A lone arginine stands out on this site, in a helix just past the target's N-terminal strand and close to a patch of hydrophobic side chains. The target is a type II toxin-antitoxin mRNA interferase toxin of the RelE/StbE family, from an Omnitrophica bacterium, and the binder is a nanobody. Every structure and outcome here is computed, and none comes from an experiment.

Target sequence: MSYILLRAFVKKFDSYRAIEQKTIVEVIDDIKKYFETNQASHGLRIKKLFGKIYEARINIHLRIAFFRNKDVVKFFCLGNHSDIQRCLKSFRKLLK

Starting nanobody: EVQLVESGGGLVQAGGSLRLSCVASGITVSLYSLAWYRQPPGNERDWVATIHRFGADYADSVKGRFTVSRDNAKNTLYLQMNSLEPEDTATYYCWDYDNEIWGQGTLVTVSS

Folding the sequences together gives this model.
């Protein structure tokens, strides 16, 4: 399974404080475990947005958008609801 | 302009080691998810390894033998290949997921 962090995700990730960064990494690890074992951790909230685009909710202010196709997962957006909506407009290649 | 230039390929004896380089321009390698792919003769390109902000992922066929790394000062991605086998014979490419750009490739031939 290949996990890719696109530039927009990394840029946003680097803008958070260390404590939020730790939480984001923990949720990314939970997402990886879910796809590798098909077992979701208790607090993991993933929903399908459309096509192959998914959202994991970390908390009320923080979400991860990612693309999944068989053996590839691409994390392309991180932030609040508005940030996710902006990213979705920008990443049209993934929406094909 | 984004460019990726692979080098370091060659002929190596089975069990040997080789280090491939991918020099990048137009991007900063520390900020991007980059990958190595390989194309065996007469076959499709196969994923080998990805390096990203949090670490690296490897194909099962190369785990424990190959290590991807980067040198930020030289803006270069590396693939250290150890315990090479004839099945590792391929043209190796580096790939940029954001810009969707391939390098020209570097040929690795592993002799038995």
């Amino acid at each position: 399974m290949s996990y890719i962090l696109l530039r927009a995700f990394v840029k946003k990730f680097d803008s958070y404080r260390a404590i939020e960064q730790k939480t984001i990494v923990e949720v990314i690890d939970d997402i990886k475990k879910y796809f590798e074992t098909n077992q979701a951790s208790h607090g993991l909230r993933i929903k399908k947005l459309f096509g192959k685009i998914y959202e994991a909710r970390i908390n009320i202010h923080l979400r991860i958008a990612f693309f999944r196709n068989k053996d590839v997962v691409k994390f392309f957006c991180l932030g609040n609801h508005s940030d996710i909506q902006r990213c979705l407009k920008s990443f049209r290649k993934l929406l094909k | 302009e984004v460019q990726l230039v692979e080098s370091g390929g060659g002929l190596v004896q089975a069990g040997g080691s080789l280090r491939l380089s991918c020099v990048a321009s137009g991007i900063t390698v520390s900020l991007y998810s980059l990958a190595w792919y390989r194309q065996p003769p007469g076959n499709e390109r196969d994923w080998v390894a990805t390096i990203h902000r949090f670490g690296a992922d490897y194909a099962d066929s190369v785990k424990g033998r190959f290590t991807v790394s980067r040198d930020n000062a030289k803006n270069t991605l590396y693939l250290q290949m150890n315990s090479l086998e004839p099945e590792d014979t391929a043209t190796y490419y580096c790939w940029d997921y954001d810009n969707e750009i391939w390098g020209q490739g570097t040929l690795v031939t592993v002799s038995s």

Residues are numbered sequentially along each chain, not by an antibody scheme. All mutations are in the nanobody, and each mutant is built on and compared with the best design so far.

## Mutant 1: S33->N

S33, in CDR1, rests against target I4 and hydrogen-bonds to the backbone of target L5. Does S33->N gain or lose affinity?

Result: Predicted affinity falls sharply. No reliable binding pose emerges, perhaps because asparagine is too long to sit this close to the strand.

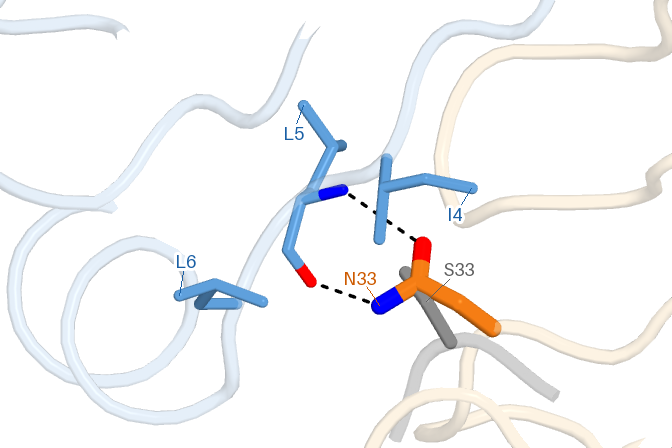
S33->N beside target I4, L5 and L6, with the old side chain gray, the new one orange and the target blue. These views use one predicted model apiece and draw its polar contacts as dashes; the discussion ignores those that don't recur across predictions.

## Mutant 2: T50->Y/R53->Y/E100->Q

In CDR2, T50 hydrogen-bonds to target S2, while R53 touches target V10 and forms a salt bridge with D14. E100, in CDR3, has no lasting contact. Does this mutant lose affinity?

Result: Yes, a large loss is predicted. The model cannot place it confidently. Added bulk or the missing salt bridge could be responsible, but this mutant cannot separate them.

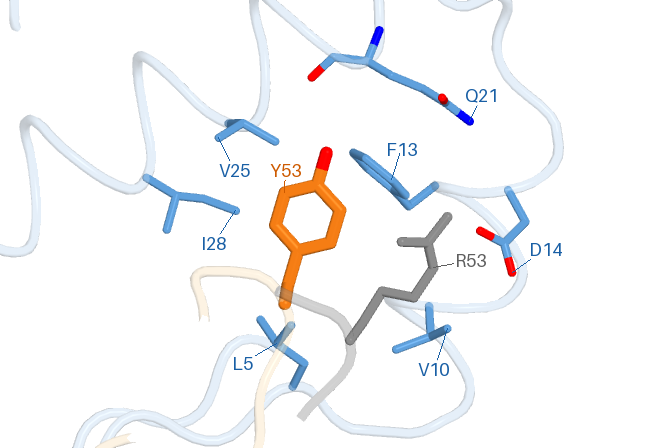
R53->Y near target V10, F13 and D14, laid onto the earlier pose.

## Mutant 3: S33->W

Would S33->W, replacing the serine against target I4 and L5, disrupt binding?

Result: Yes, modelled binding is badly disrupted. There is no convincing pose, again suggesting little room beside the strand.

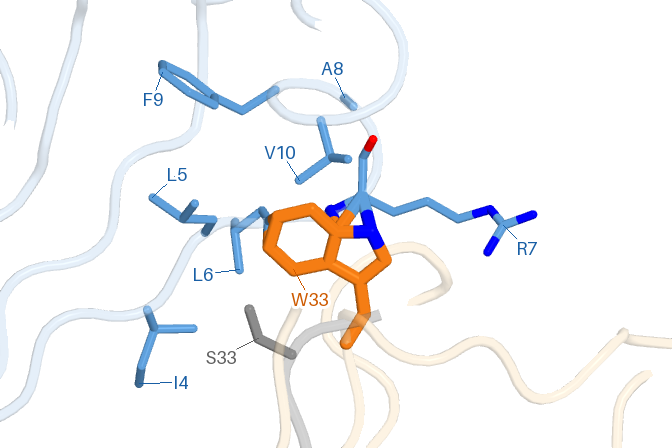
S33->W along target residues I4 to V10.

## Mutant 4: D57->I

D57, in CDR2, lies against target Y3. Does D57->I raise or lower affinity?

Result: Predicted affinity is far lower. With no dependable pose to inspect, one guess is that this spot needs a polar side chain.

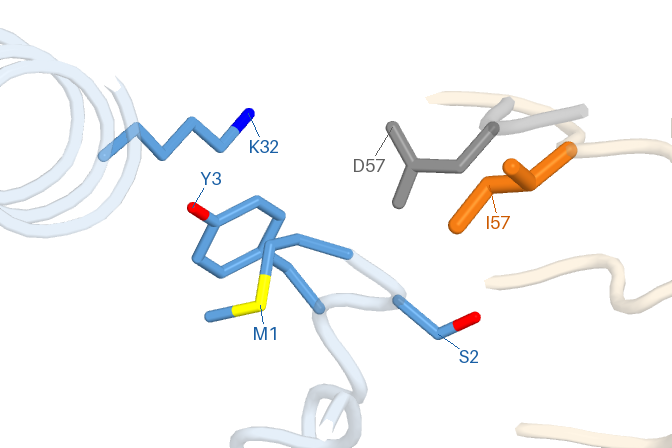
D57->I near target S2, Y3 and K32.

## Mutant 5: Y97->H

Y97, in CDR3, leans on target I4. Does Y97->H cost affinity?

Result: No, it is predicted to gain affinity. Histidine keeps I4 and also reaches target K74, while nanobody H52 picks up target Y3. The smaller ring may let the nanobody settle closer. H97 is carried forward.

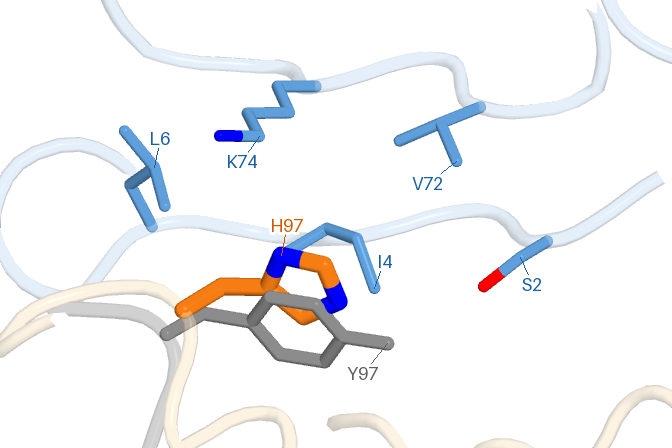
Y97->H near target I4 and K74.

## Mutant 6: R53->P

R53 touches target V10 and pairs with the negative charge of D14. Would R53->P disrupt binding?

Result: Yes, severely, in the prediction. No trustworthy pose is found. Proline removes the salt bridge and constrains the backbone, which this version of the loop may not tolerate.

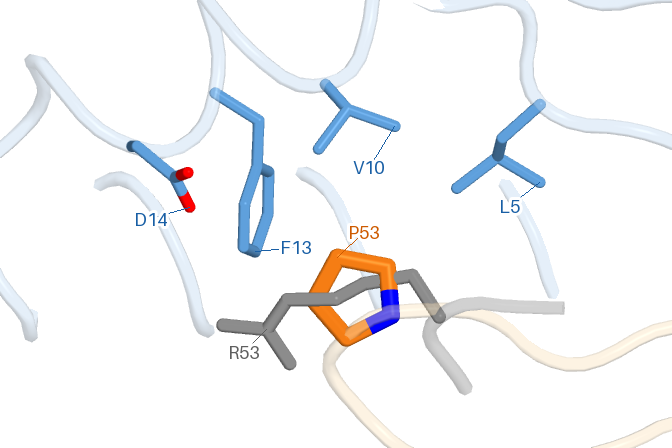
R53->P near target L5, V10 and D14.

## Mutant 7: L31->R

L31, in CDR1, sits against target R7. Does L31->R gain or lose affinity?

Result: Neither, as predicted affinity is about the same. Arginine still touches R7 but brings two positive charges together, with no salt bridge to compensate. L31 stays.

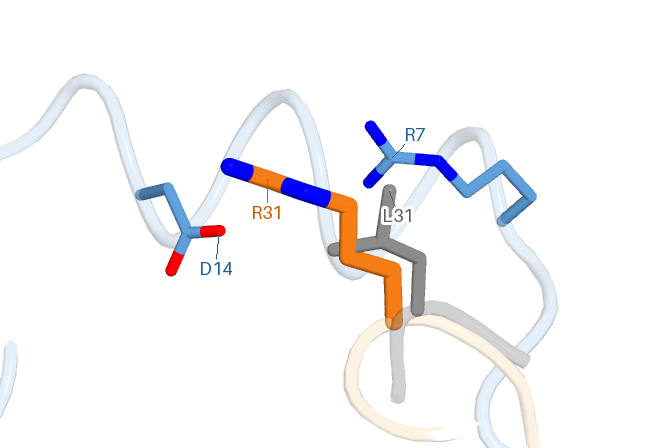
L31->R with target R7 and D14.

## Mutant 8: H52->N/R53->P/H97->Y

H52 touches target Y3 and L5, R53 engages V10 and D14, and H97 meets I4 and K74. Does changing all three lose affinity?

Result: No, predicted affinity improves. N52 hydrogen-bonds to the Y3 backbone and keeps L5, P53 covers L5 and V10, and Y97 keeps only I4. Nanobody D57 gains target S2 but loses a salt bridge to K32, and framework W47 leaves target M1.

Proline alone fared badly, so its neighbors evidently matter. N52 may anchor the loop in a shape that suits it, though no mutant isolates that effect. All three mutations are carried forward.

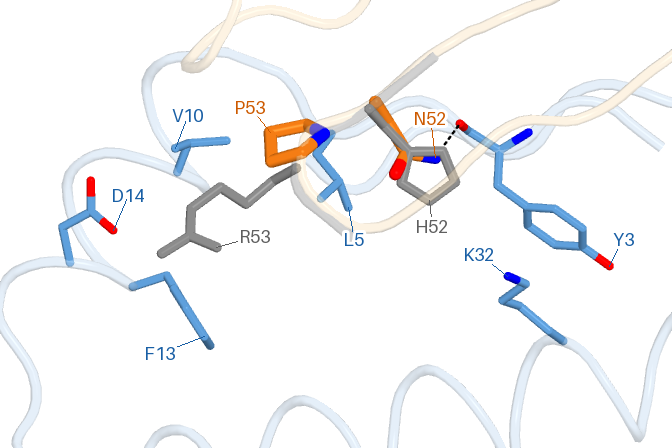
H52->N and R53->P near target Y3, L5, V10 and D14.

## Mutant 9: N52->R/P53->V/D98->L

N52 and P53 cover target Y3, L5 and V10. D98, in CDR3, touches target L6 and R7 and hydrogen-bonds to the R7 backbone. Would this trio disrupt binding?

Result: Yes, computed binding is much weaker. The pose becomes uncertain. Two backbone hydrogen bonds are at stake, but no single mutation can be blamed.

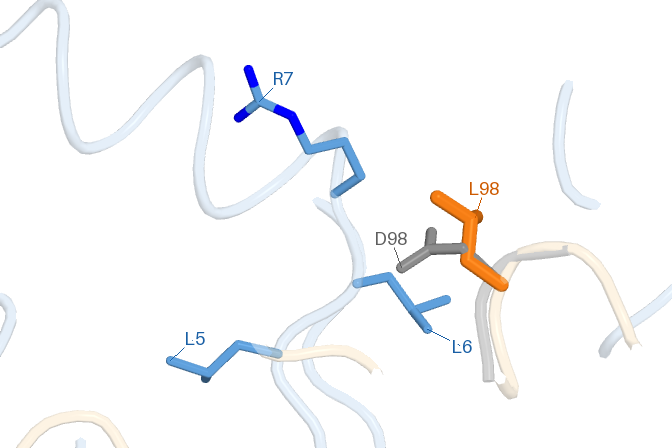
D98->L beside target L5, L6 and R7, laid onto the earlier pose.

## Mutant 10: N52->G/F54->D/Y97->F

N52 bonds to the target Y3 backbone and Y97 touches I4. F54, in CDR2, nestles among target L5, F13, V25 and I28. Does affinity rise or fall?

Result: It is predicted to fall steeply. No pose is credible. Putting a charge into that hydrophobic pocket is a plausible cause, though the mutations come together.

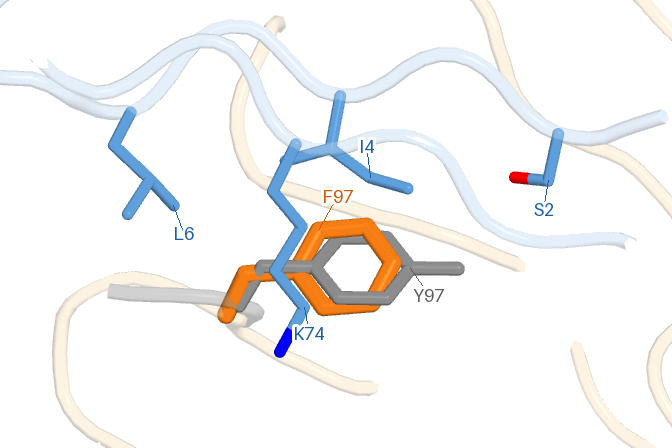
Y97->F near target I4 and K74, laid onto the earlier pose.

## Mutant 11: F54->Y

This mutation adds a hydroxyl to the ring that sits among target L5, F13, V25 and I28. Does it lose affinity?

Result: Yes, the predicted loss is large. Tyrosine keeps L5 and F13, touches V10 and hydrogen-bonds to D14, but leaves V25 and I28. Nanobody S33 also loses target I4, and P53 loses L5. The hydroxyl seems to steer the ring out of the pocket, at a cost that new hydrogen bonds do not repay.

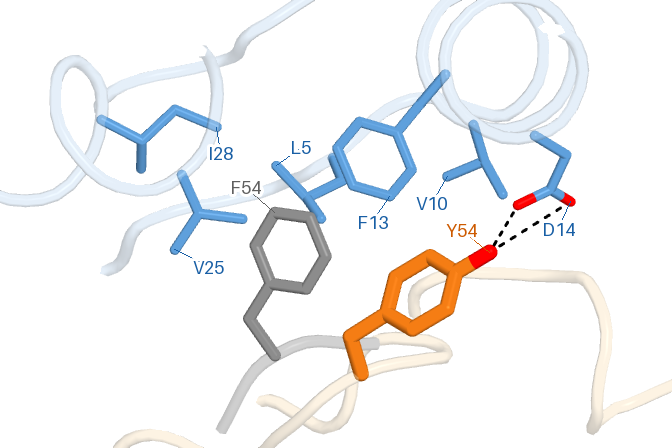
F54->Y among target L5, F13, D14, V25 and I28.

## Mutant 12: S33->I

S33 still touches target I4 and bonds to the L5 backbone. Would S33->I disrupt binding?

Result: Yes, it is expected to bind far more weakly. The model finds no firm placement. Polar, aromatic and aliphatic replacements have all fared poorly, suggesting a need for serine's small size and hydroxyl.

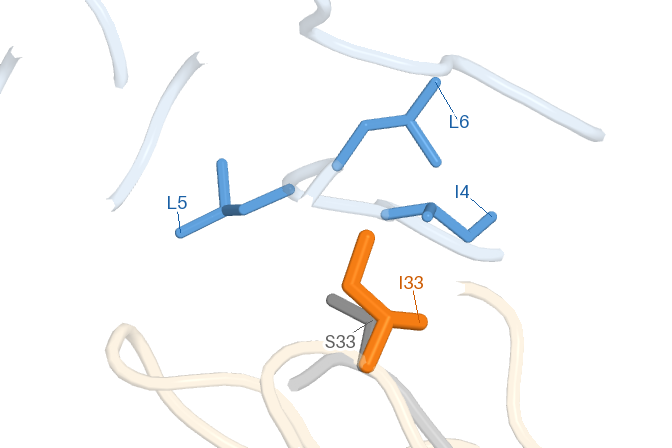
S33->I beside target I4, L5 and L6, laid onto the earlier pose.

## Mutant 13: Y97->F

Y97 rests on target I4. Does removing its hydroxyl gain or lose affinity?

Result: Neither, with little predicted change. Phenylalanine makes the same contact, so the hydroxyl appears dispensable. Y97 stays.

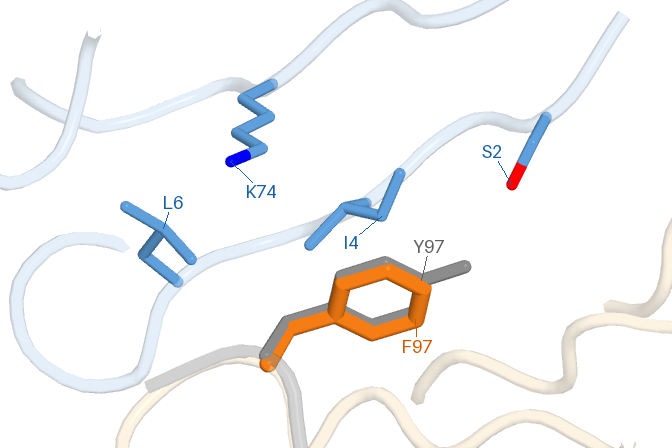
Y97->F near target I4, L6 and K74.

## Mutant 14: L31->R

L31 touches target R7, and the design now carries N52, P53 and Y97. Does L31->R lose affinity in this setting?

Result: No, modelled affinity rises. R31 remains close to the like charge of R7, but adds a backbone hydrogen bond to it, touches target V10 and forms a salt bridge with D14. In mutant 7, nanobody R53 was still present as a partner for D14, so its removal probably frees that role. R31 is carried forward.

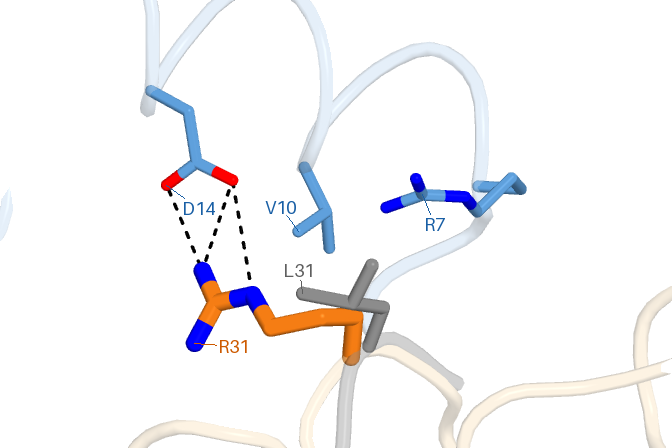
L31->R with target R7, V10 and D14.

## Mutant 15: P53->T

P53 lies across target L5 and V10. Would P53->T disrupt binding?

Result: Yes, predicted binding suffers greatly. Threonine only grazes those residues, and nanobody F54 loses target I28, although Y32 gains V10 and D57 pairs with K32. Proline's ring may both fill this spot and hold F54 in its pocket.

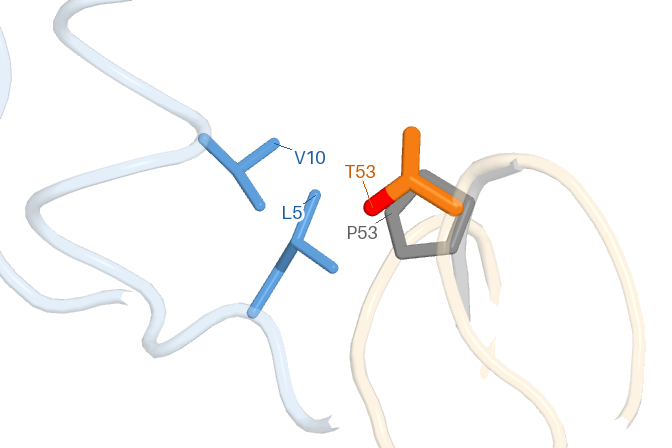
P53->T beside target L5 and V10.

## Mutant 16: T50->Y

T50 hydrogen-bonds to target S2. Does T50->Y, on its own, gain or lose affinity?

Result: Computed affinity drops heavily. Tyrosine spreads over target S2, Y3 and I4 and bonds to the Y3 backbone, but nanobody S33 loses I4 and W47 loses S2. The big ring probably wedges its neighbors away from the strand.

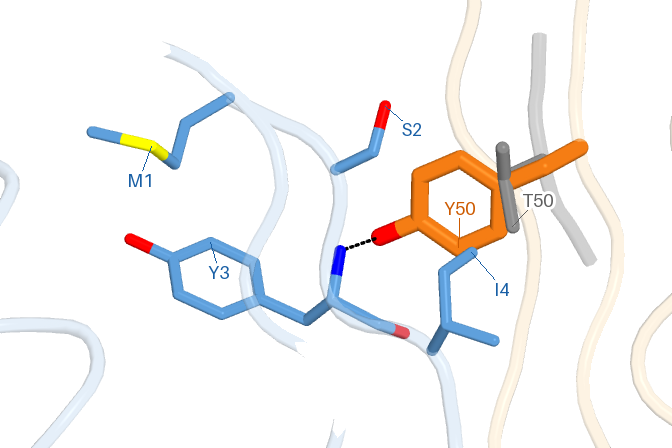
T50->Y along target M1, S2, Y3 and I4.

## Mutant 17: N52->L/D57->M/Y97->I

N52 and D57 both hydrogen-bond to the target Y3 backbone, and Y97 touches I4. Does this mutant lose affinity?

Result: Yes, by a wide predicted margin. It has no well-defined pose. Hydrophobic side chains cannot make those hydrogen bonds, a likely problem, though each mutation's share is unknown.

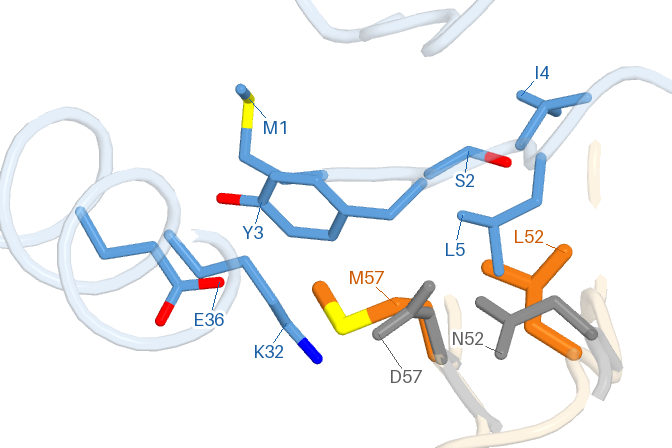
N52->L and D57->M near target S2, Y3, L5 and K32, laid onto the earlier pose.

## Mutant 18: D98->Y

D98 touches target L6 and R7 and bonds to the R7 backbone. Would D98->Y disrupt binding?

Result: Yes, the modelled damage is severe. No reliable pose remains. A small acidic group probably suits the backbone and nearby positive charge better than a bulky ring.

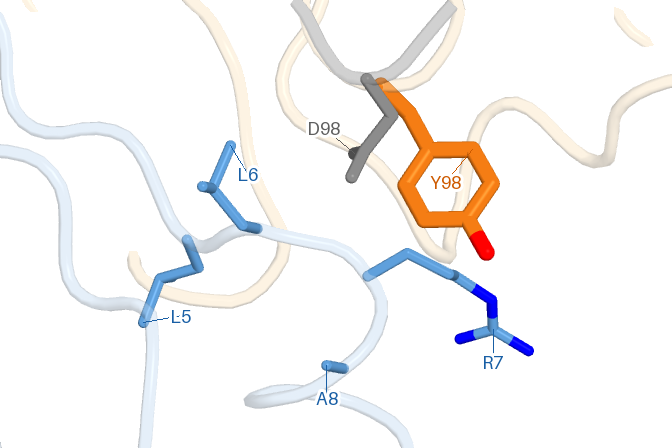
D98->Y beside target L6, R7 and A8, laid onto the earlier pose.

## What this target wants

The best design overall is mutant 14, which differs from the start by L31->R/H52->N/R53->P. It is predicted to bind far better than the starting nanobody, with a moderately confident interface.

Final nanobody: EVQLVESGGGLVQAGGSLRLSCVASGITVSRYSLAWYRQPPGNERDWVATINPFGADYADSVKGRFTVSRDNAKNTLYLQMNSLEPEDTATYYCWDYDNEIWGQGTLVTVSS

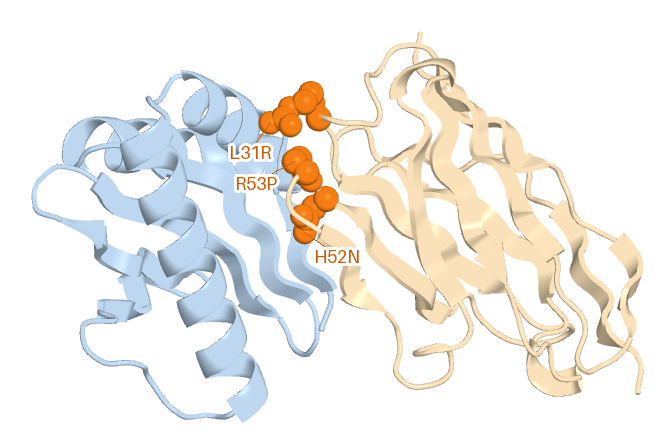
The final complex, with the target pale blue, the nanobody pale orange and the side chains that differ from the start as orange spheres.

The predictions favor compact polar side chains along the target's N-terminal stretch. Nanobody T50 bonds to target S2, N52 and D57 to the Y3 backbone, S33 to the L5 backbone, and D98 to the R7 backbone.

On the hydrophobic patch, they favor phenylalanine at nanobody position 54, among target L5, F13, V25 and I28. Proline suits position 53 when accompanied by N52 and Y97, and in that setting arginine at 31 can pair with target D14. Position 97 is more forgiving, accepting tyrosine, phenylalanine or, in the starting background, histidine against target I4.

The models argue against extra bulk at 33, 50 and 98, a hydrophobic replacement at 57, and polar groups in the pocket around 54. They also warn against judging a mutation without its neighbors, since both R31 and P53 are predicted to fare differently once the surrounding residues change.